# Designing a Helical Binder Against Lysozyme

## The target and its site

The target is lysozyme, an enzyme best known for cutting the sugar chains of bacterial cell walls. The sequence used here may be only one domain of it.

Target sequence: MARVSPRVIAAALAIAVPLTLHFEGTRTTAYADPVGIPTACTGHTGKDVRVGRVYSPAECTTLLNADSAEAMGAVLDLTTGPINANELAALTDFTFNVGRGNLASSTLLKKFNAGDHAGACKELLRWVYAKGVKLRGLELRRQAEYEVCIK

The binder is a minibinder, a small protein built from helices. The walk-through begins from this design.

Starting binder sequence: REPLSDAYERDQAALPAEAGDQRRLIRVIVALEQRYRDEYGPSAAVRFIIALGDYLDSPEYRRRAREAR

The predicted pose of the binder on its target:
């Protein structure tokens, strides 16, 4: 049924939502990210996003709600064993940014599910490329996620 | 502007009675975090989302959820 208590979910979101907002920012007009991916609101991507499309603040809130729920849901679906609010928050921001598929196939997930939580947290630091390009923004984001993860 | 304590009591009362759907719960909490941040600032948002999590894990909420079924 529930993988974690509502208290853990709330505590994790109190950390993860500000973290995601910080690194994604929020823009109501869709734009191309550094590697050309159409992006809107708070890091929202997908087939319906077209550069120049305008979103209301309410639409941006709806997208963030759905995207955060999808990201945290993926972490809870794919991880096994105990997870604390800090780990859940860090992995939620990570999964928000890189997607469920990348988490599912990651060495990070393998280490986490083998009980090596510290090693899993360190794996975050490797995820600094987008379309083959190392991005300073990703390095900063992974470091922030790592520091949350090991608390 | 609505007093923060009244907003919290209203939002607490409006929480879904069914806590089994984690995705719905996550969406509700994220929406409240954003609204509290916008209306009362980031420190208030953190405090009230933590308090909300404590309430959702409380015997009071669990009784409420059972009775609503």
């Amino acid at each position: 049924m529930a993988r974690v208590s509502p208290r853990v979910i709330a505590a994790a979101l109190a950390i993860a939502v500000p973290l995601t907002l910080h690194f994604e920012g929020t823009r109501t007009t869709a734009y191309a990210d550094p590697v050309g991916i159409p992006t809107a609101c708070t890091g929202h991507t997908g087939k319906d996003v077209r550069v120049g499309r305008v979103y209301s603040p309410a639409e941006c809130t709806t997208l963030l709600n759905a995207d955060s729920a999808e990201a945290m849901g993926a972490v809870l679906d794919l991880t096994t064993g105990p997870i604390n609010a800090n780990e859940l928050a860090a992995l939620t921001d990570f999964t928000f940014n890189v997607g469920r598929g990348n988490l599912a196939s990651s060495t990070l997930l393998k280490k986490f599910n083998a009980g090596d939580h510290a090693g899993a947290c360190k794996e975050l630091l490797r995820w600094v490329y987008a379309k083959g390009v190392k991005l300073r923004g990703l390095e900063l984001r992974r470091q922030a996620e790592y520091e949350v993860c090991i608390k | 502007r609505e007093p923060l304590s009244d907003a919290y009591e209203r939002d607490q009362a409006a929480l879904p009675a069914e806590a089994g759907d984690q995705r719905r719960l996550i969406r509700v909490i994220v929406a409240l975090e954003q609204r509290y941040r916008d209306e009362y600032g980031p420190s208030a948002a953190v405090r009230f989302i933590i308090a909300l999590g404590d309430y959702l894990d409380s015997p009071e909420y669990r009784r409420r959820a059972r009775e609503a079924r």

Both the complexes and the binding outcomes described below were computed from models, not measured at the bench.

The site on the target is mostly helical. One stretch runs from P6 to L21 and offers a greasy, small-featured surface: I9, A10, A11, L13, A14, V17 and P18. A second runs from T61 to D77, mixing hydrophobic residues (L64, A69, M72, L76) with polar ones such as N65. The loop from A2 to S5 borders the site, and R7 supplies a positive charge.

The binder meets this surface with its helices 2 and 3. In the starting design, binder residues I26, I29 and V30 on helix 2 packed against the target's hydrophobic side chains, while R23 paired with the acidic E70 and D77. On helix 3, I49 and I50 lay against the target's alanines, and D54 and D57 both formed salt bridges with R7.

## Helix 3 against the target's alanines

Round 1 made one mutation, I50->L, in the middle of binder helix 3. It was predicted to improve binding. I50 had touched the target's A11; L50 touched both A11 and A14. Leucine is as hydrophobic as isoleucine but differently branched, and that shape probably suited the shallow alanine surface better. Nearby, binder R27 gained contact with A66 and D57 with P6, while R37 let go of P18. L50 joined the running best.

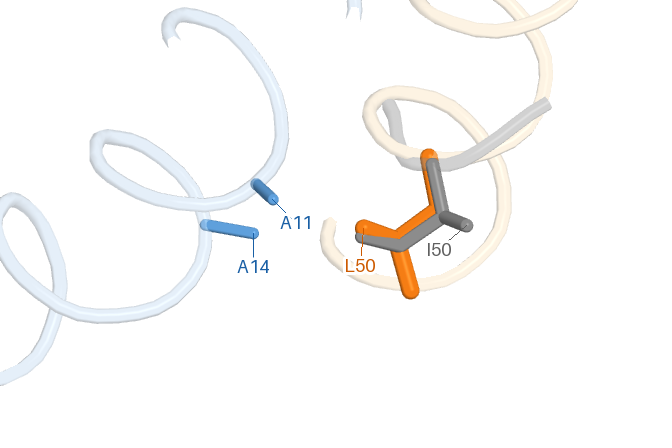
I50->L on the binder, with the old side chain in gray, the new one in orange and the target's A11 and A14 in blue. These views use one predicted model apiece and draw its polar contacts as dashes; the discussion ignores those that don't recur across predictions.

## The N65 pocket and the R7 charge

Round 2 combined three mutations: V30->S on helix 2, D57->E on helix 3 and R62->A on helix 4. Together they were predicted to impair binding, so the running best did not change. V30 had packed on the target's L13, V17, L64 and N65; S30 kept only L13 and added a hydrogen bond to N65. E57 preserved all of D57's contacts with S5, P6 and R7, and residue 62 had no steady target contact before or after. Lost hydrophobic packing at position 30 may have contributed, but the three changes cannot be separated here.

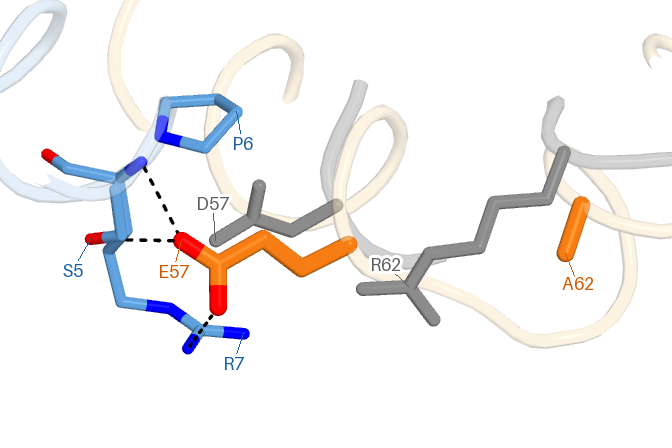
D57->E and R62->A on the binder, with the target's S5, P6 and R7.

Round 3 made the mutation Q22->P, near the start of helix 2. Predicted affinity was lower, and Q22 stayed. Both residues packed on the target's L76, so the local contact does not account for the drop. Farther away, D57 lost its packing on P6 and its hydrogen bond to the backbone of R7. Proline cannot supply the usual backbone hydrogen bond within a helix, so a disturbed helix 2 is a plausible cause.

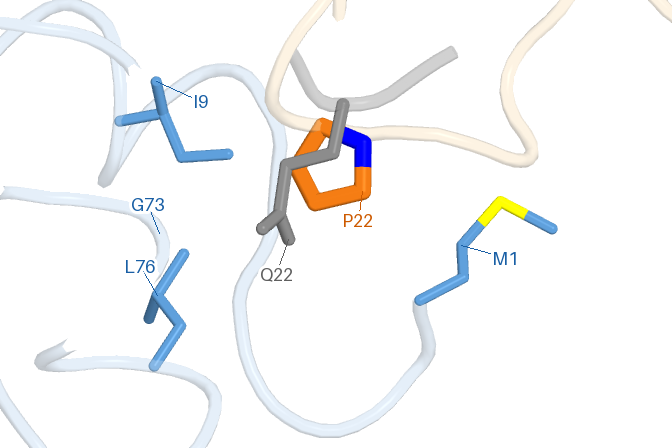
Q22->P on the binder, with the target's M1, I9, G73 and L76.

Round 4 tested D57->E by itself. The predicted effect was negative, and D57 was retained. Glutamate is one carbon-carbon link longer than aspartate but carries the same charge, and it reproduced every contact: the hydrogen bonds to S5 and to the backbone of R7, the packing on P6 and R7, and the salt bridge with R7. The contacts therefore do not explain the loss. The result does show that this mutation carried a predicted cost of its own in this version of the binder.

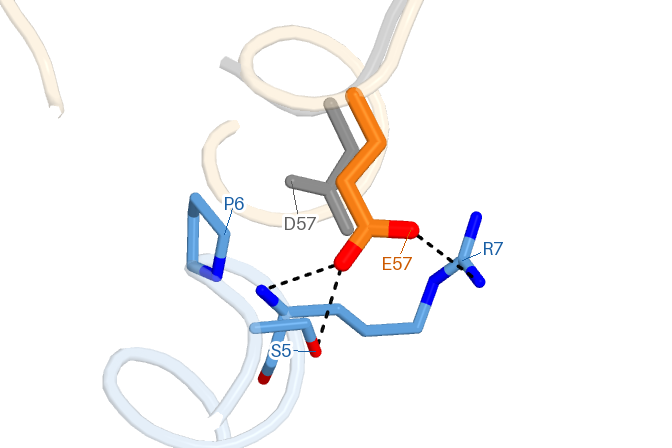
D57->E on the binder, with the target's S5, P6 and R7.

Round 5 returned to position 30 with V30->T. The change was predicted to destabilize the complex, and it was set aside. Of V30's four target contacts, T30 held only N65, giving up L13, V17 and L64. Threonine is close to valine in size but carries a polar hydroxyl, which probably fits less well among hydrophobic neighbors. Binder residues R27, R37 and D57 also lost contacts with N65, L21 and P6 respectively, though R37 picked up P18.

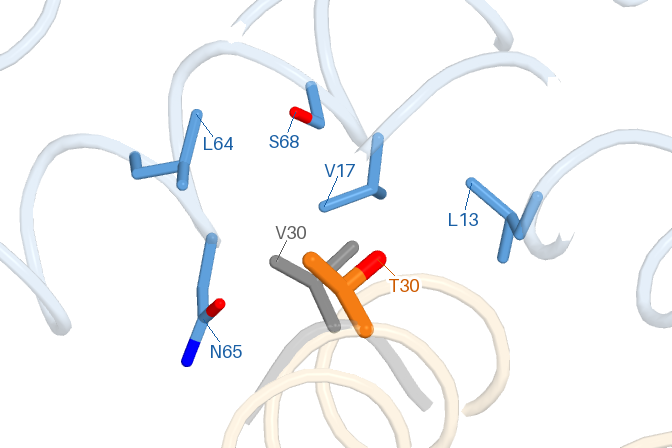
V30->T on the binder, with the target's L13, V17, L64, N65 and S68.

## The middle of helix 2

Round 6 paired R27->Y with E33->V, both on helix 2. The pair was predicted to impair binding severely, and neither mutation was kept. Beforehand, R27 had hydrogen-bonded to the target's N65 and packed on N65, A66 and A69, while E33 had rested on V17. The model could not place either new side chain reliably, so their contacts cannot be described, nor can the damage be divided between them.

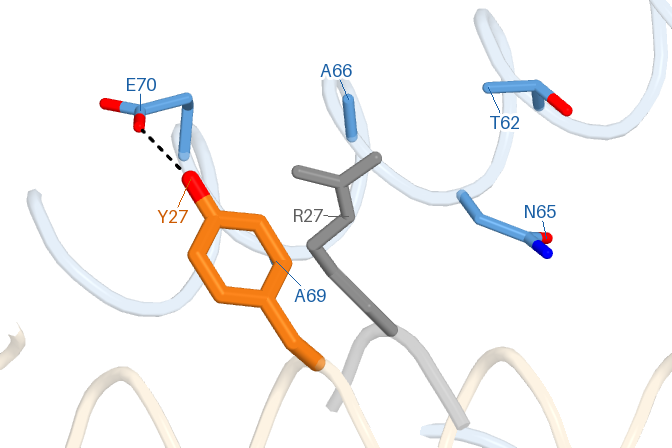
R27->Y on the binder, with the target's T62, N65, A66, A69 and E70.

Round 7 changed the same arginine alone, R27->T. Predicted affinity fell, and R27 remained in the running best. T27 still packed on the target's N65 but lost the hydrogen bond to it, along with the contacts to A66 and A69. Threonine is much shorter than arginine and has no charge, so it probably could not cover the same ground. V30 gained S68 and R37 gained P18, evidently without making up the difference.

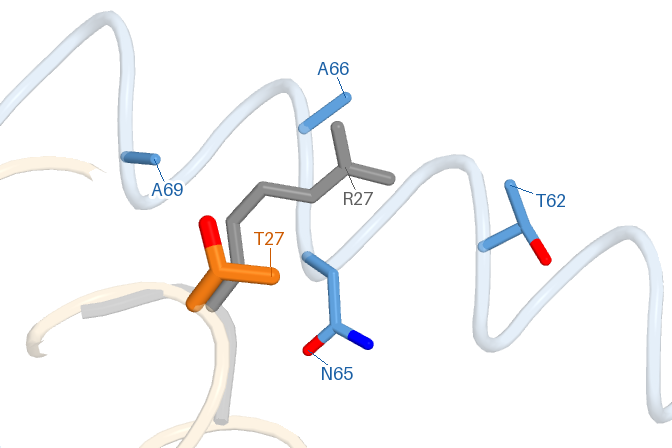
R27->T on the binder, with the target's T62, N65, A66 and A69.

## Positions 30, 34 and 57 together

Round 8 brought together V30->S, Q34->L and D57->E. The trio was predicted to stabilize the complex, and all three mutations entered the running best. S30 again exchanged most of its packing for a hydrogen bond to the target's N65, and E57 again matched D57's contacts. Q34 had packed on T61 and L64; L34 touched those and N65 as well. Elsewhere I26 reached I9 and V46 reached A14, while R27 lost N65.

Round 2 had included the same changes at 30 and 57 and fared worse than the same parent. What differed was Q34->L here and R62->A there. A hydrophobic side chain beside L64 is a reasonable explanation for the gain, but Q34->L was never tried alone, so the credit stays with the combination.

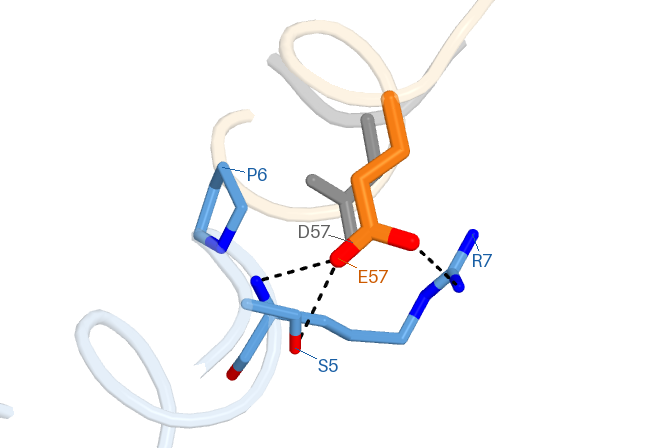
D57->E on the binder, with the target's S5, P6 and R7.

## Polar contacts with N65 and R7

Round 9 introduced A31->E on helix 2. Predicted binding was essentially unchanged, and A31 was kept. The contact here is a hydrogen bond from the binder's backbone to the target's N65, and it was present with either residue. Because the side chain does not make that bond, replacing it probably mattered little.

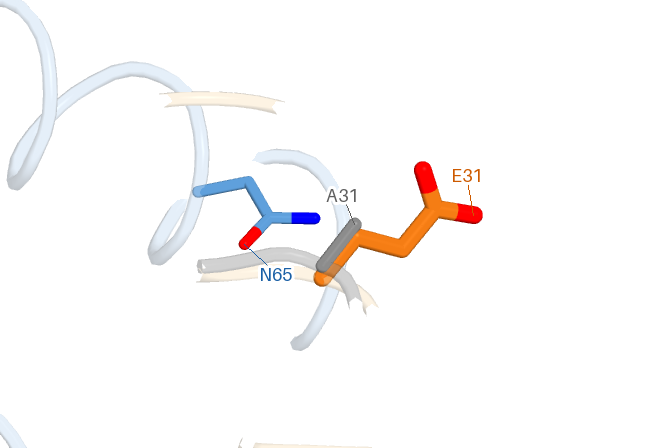
A31->E on the binder, with the target's N65.

Round 10 made the mutation D54->N on helix 3. It left predicted affinity about where it was, and D54 stayed in place. D54 had formed a salt bridge with the target's R7; N54, which is neutral, formed a hydrogen bond to it instead. The salt bridge from E57 to R7 was still available, which may be why losing one charge had so little predicted effect.

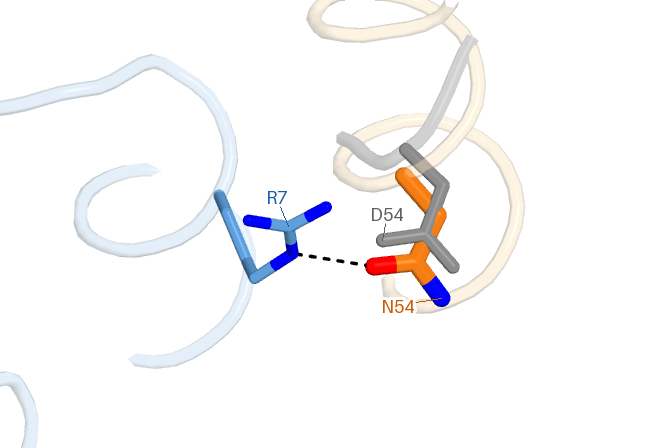
D54->N on the binder, with the target's R7.

## The V17 and L64 end of helix 2

Round 11 joined Q12->K on helix 1 with E33->F on helix 2. The predicted effect was neutral, and the running best was left alone. Residue 12 had no steady target contact in either form. E33 had packed only on the target's V17, whereas F33 spread over L13, A14, V17 and P18. I29 also gained I9, but R37 lost L21 and I49 lost A10. Those losses may have offset the new aromatic packing.

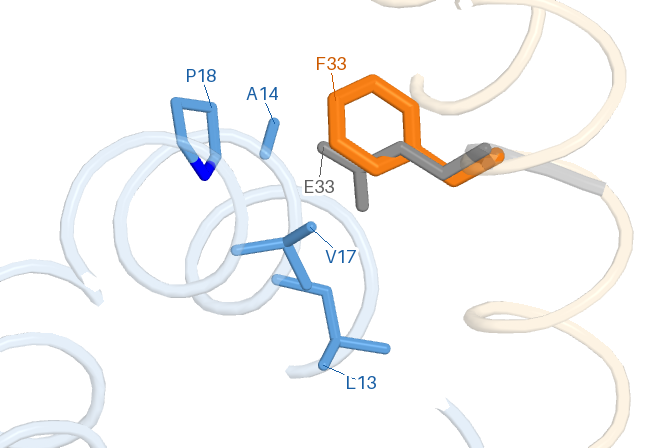
E33->F on the binder, with the target's L13, A14, V17 and P18.

Round 12 tried L34->I. This was predicted to impair binding, so L34 stayed. Both side chains packed on the target's T61, L64 and N65, and L25 even gained I9. The two residues are equally greasy and differ only in branching, and the listed contacts offer no explanation for the drop.

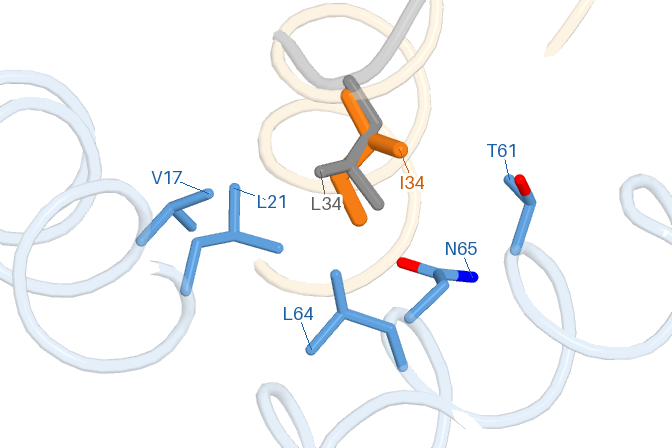
L34->I on the binder, with the target's V17, L21, T61, L64 and N65.

## Helix 3 over A11 and A14

Round 13 put a much larger side chain on helix 3 with L50->W. Predicted affinity was lower, and L50 was retained. L50 had packed on the target's A11; W50 lost that contact and only grazed A14. L34, V46 and E57 also lost contacts with N65, A14 and P6. Tryptophan was probably too bulky for a spot where the helices sit close.

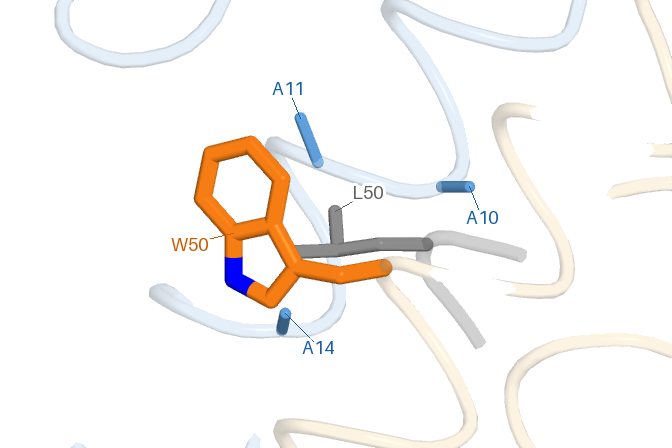
L50->W on the binder, with the target's A10, A11 and A14.

Round 14 made a gentler change nearby, V46->I. The prediction barely moved, and V46 was kept. Both residues packed on the target's A14, and the slightly larger isoleucine gained no further target contact.

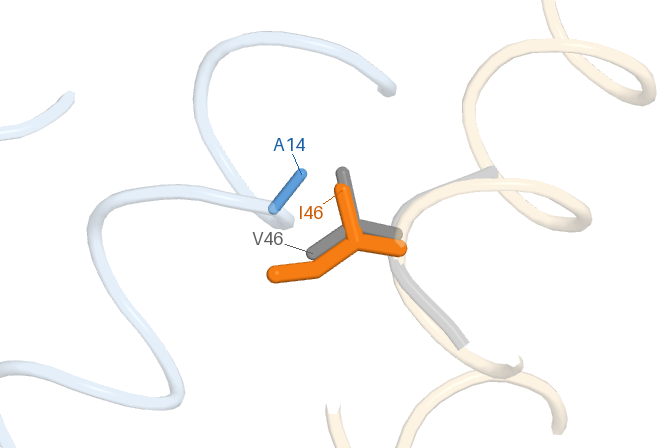
V46->I on the binder, with the target's A14.

## The P6 and I9 edge

Round 15 shortened a helix 2 side chain with L25->A. It was predicted to improve binding, and A25 entered the running best. L25 had packed on the target's P6; A25 made only a faint contact with I9. Its neighbors shifted: I29 gained I9, and I49 gained L13 and A14. There were losses too, including R23's salt bridge with E70, I26's contact with L13 and R27's with A66. Trimming a bulky side chain may have let the surrounding residues settle closer to the target.

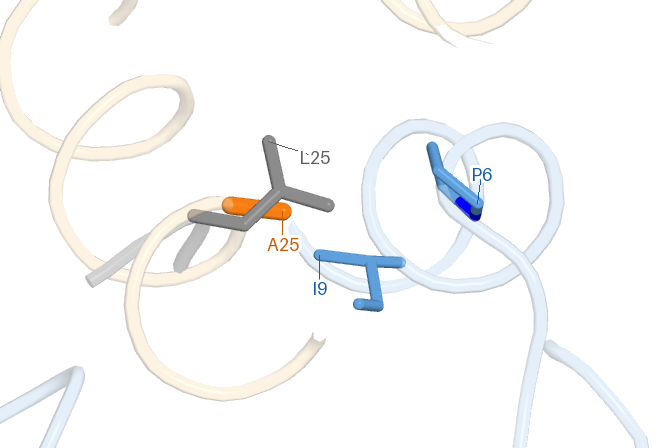
L25->A on the binder, with the target's P6 and I9.

Round 16 combined G20->Y in a loop, I29->W on helix 2 and D54->E on helix 3. The set was predicted to destabilize the complex badly, and all three were dropped. Y20 looked productive, packing on the target's A2 and P6 and hydrogen-bonding to the backbone of V4. E54 kept the salt bridge with R7 and packed on it too. W29, however, gave up A10 and L13, holding I9 and adding P6. The larger ring system may have fitted poorly there, but the three mutations were not tested separately.

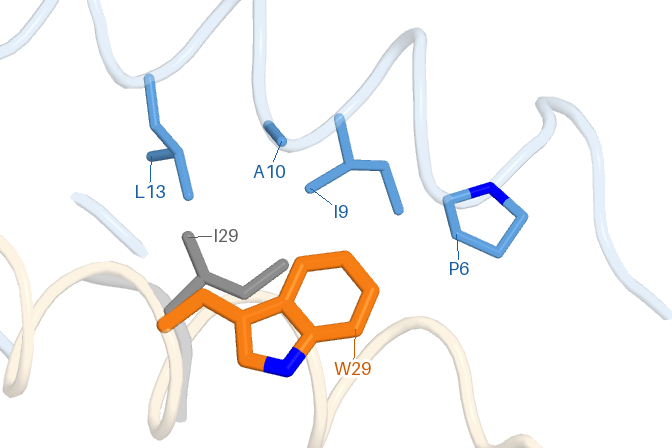
I29->W on the binder, with the target's P6, I9, A10 and L13.

## Helix 2 beside V17 and P18

Round 17 paired R24->V with E33->F, both on helix 2. Predicted affinity was higher, and both mutations were carried forward. Residue 24 had no steady target contact before or after. E33 had packed on the target's L13 and V17; F33 kept those and added A14 and P18. R37 lost L21 and I49 lost L13.

The broader hydrophobic contact from F33 is a likely contributor. Yet the same mutation was neutral beside Q12->K in round 11, when the binder still had L25, so neither partner can claim the gain.

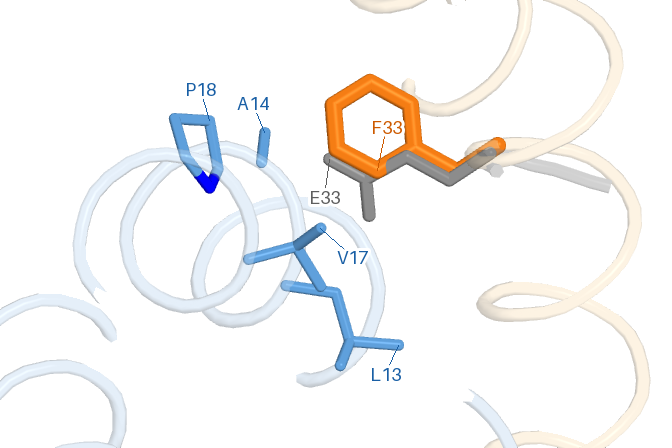
E33->F on the binder, with the target's L13, A14, V17 and P18.

## The finished interface

The version from round 17 was the overall best, with predicted binding far stronger than the starting design's.

Final binder sequence: REPLSDAYERDQAALPAEAGDQRVAIRVISALFLRYRDEYGPSAAVRFILALGDYLESPEYRRRAREAR

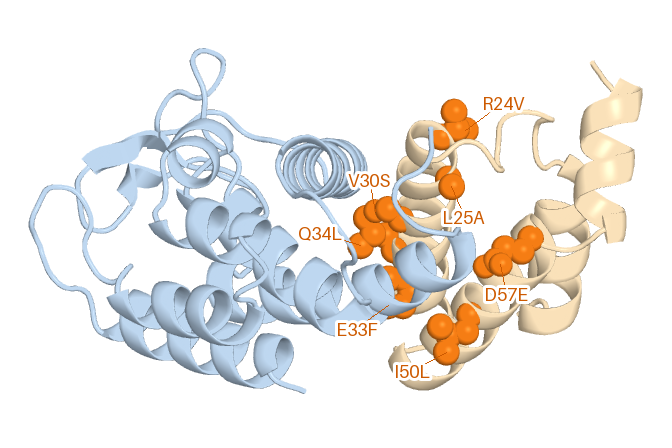
The whole final complex, with the target in pale blue, the binder in pale orange and the side chains that differ from the start as orange spheres.

## What this target wants from a binder

The predictions favor a binder whose helix 2 carries most of the interface, with helix 3 adding a flat hydrophobic patch and an acidic anchor.

On helix 2, position 27 should stay arginine: shortening it to threonine alone was costly, and its reach over N65, A66 and A69 is the likely reason. Position 34 favors leucine over isoleucine beside T61 and L64, although leucine's advantage over glutamine was seen only in company. Position 25 favors a small alanine over leucine. Position 33 can hold a phenylalanine against L13, A14, V17 and P18, but its benefit depended on the partner mutation, the background or both. Position 30 is also context-dependent: valine beat threonine in an earlier version, while serine, bonded to N65, succeeded only in combination. I29 is best left as it is, with the caution that tryptophan there was tested only alongside other changes.

On helix 3, position 50 wants leucine, which outdid both isoleucine and tryptophan against the target's small alanines. Position 46 accepts valine or isoleucine. R7 calls for an acidic partner at position 57, though the choice between aspartate and glutamate depended on the rest of the binder. At position 54, a neutral asparagine served about as well as aspartate while E57 was present.

The things to avoid are proline at position 22, a large aromatic ring at position 50, and polar replacements for hydrophobic contacts unless something else compensates. Similar contacts did not guarantee similar predictions, as D57->E and L34->I both showed, so a contact list is best read as a guide rather than a verdict.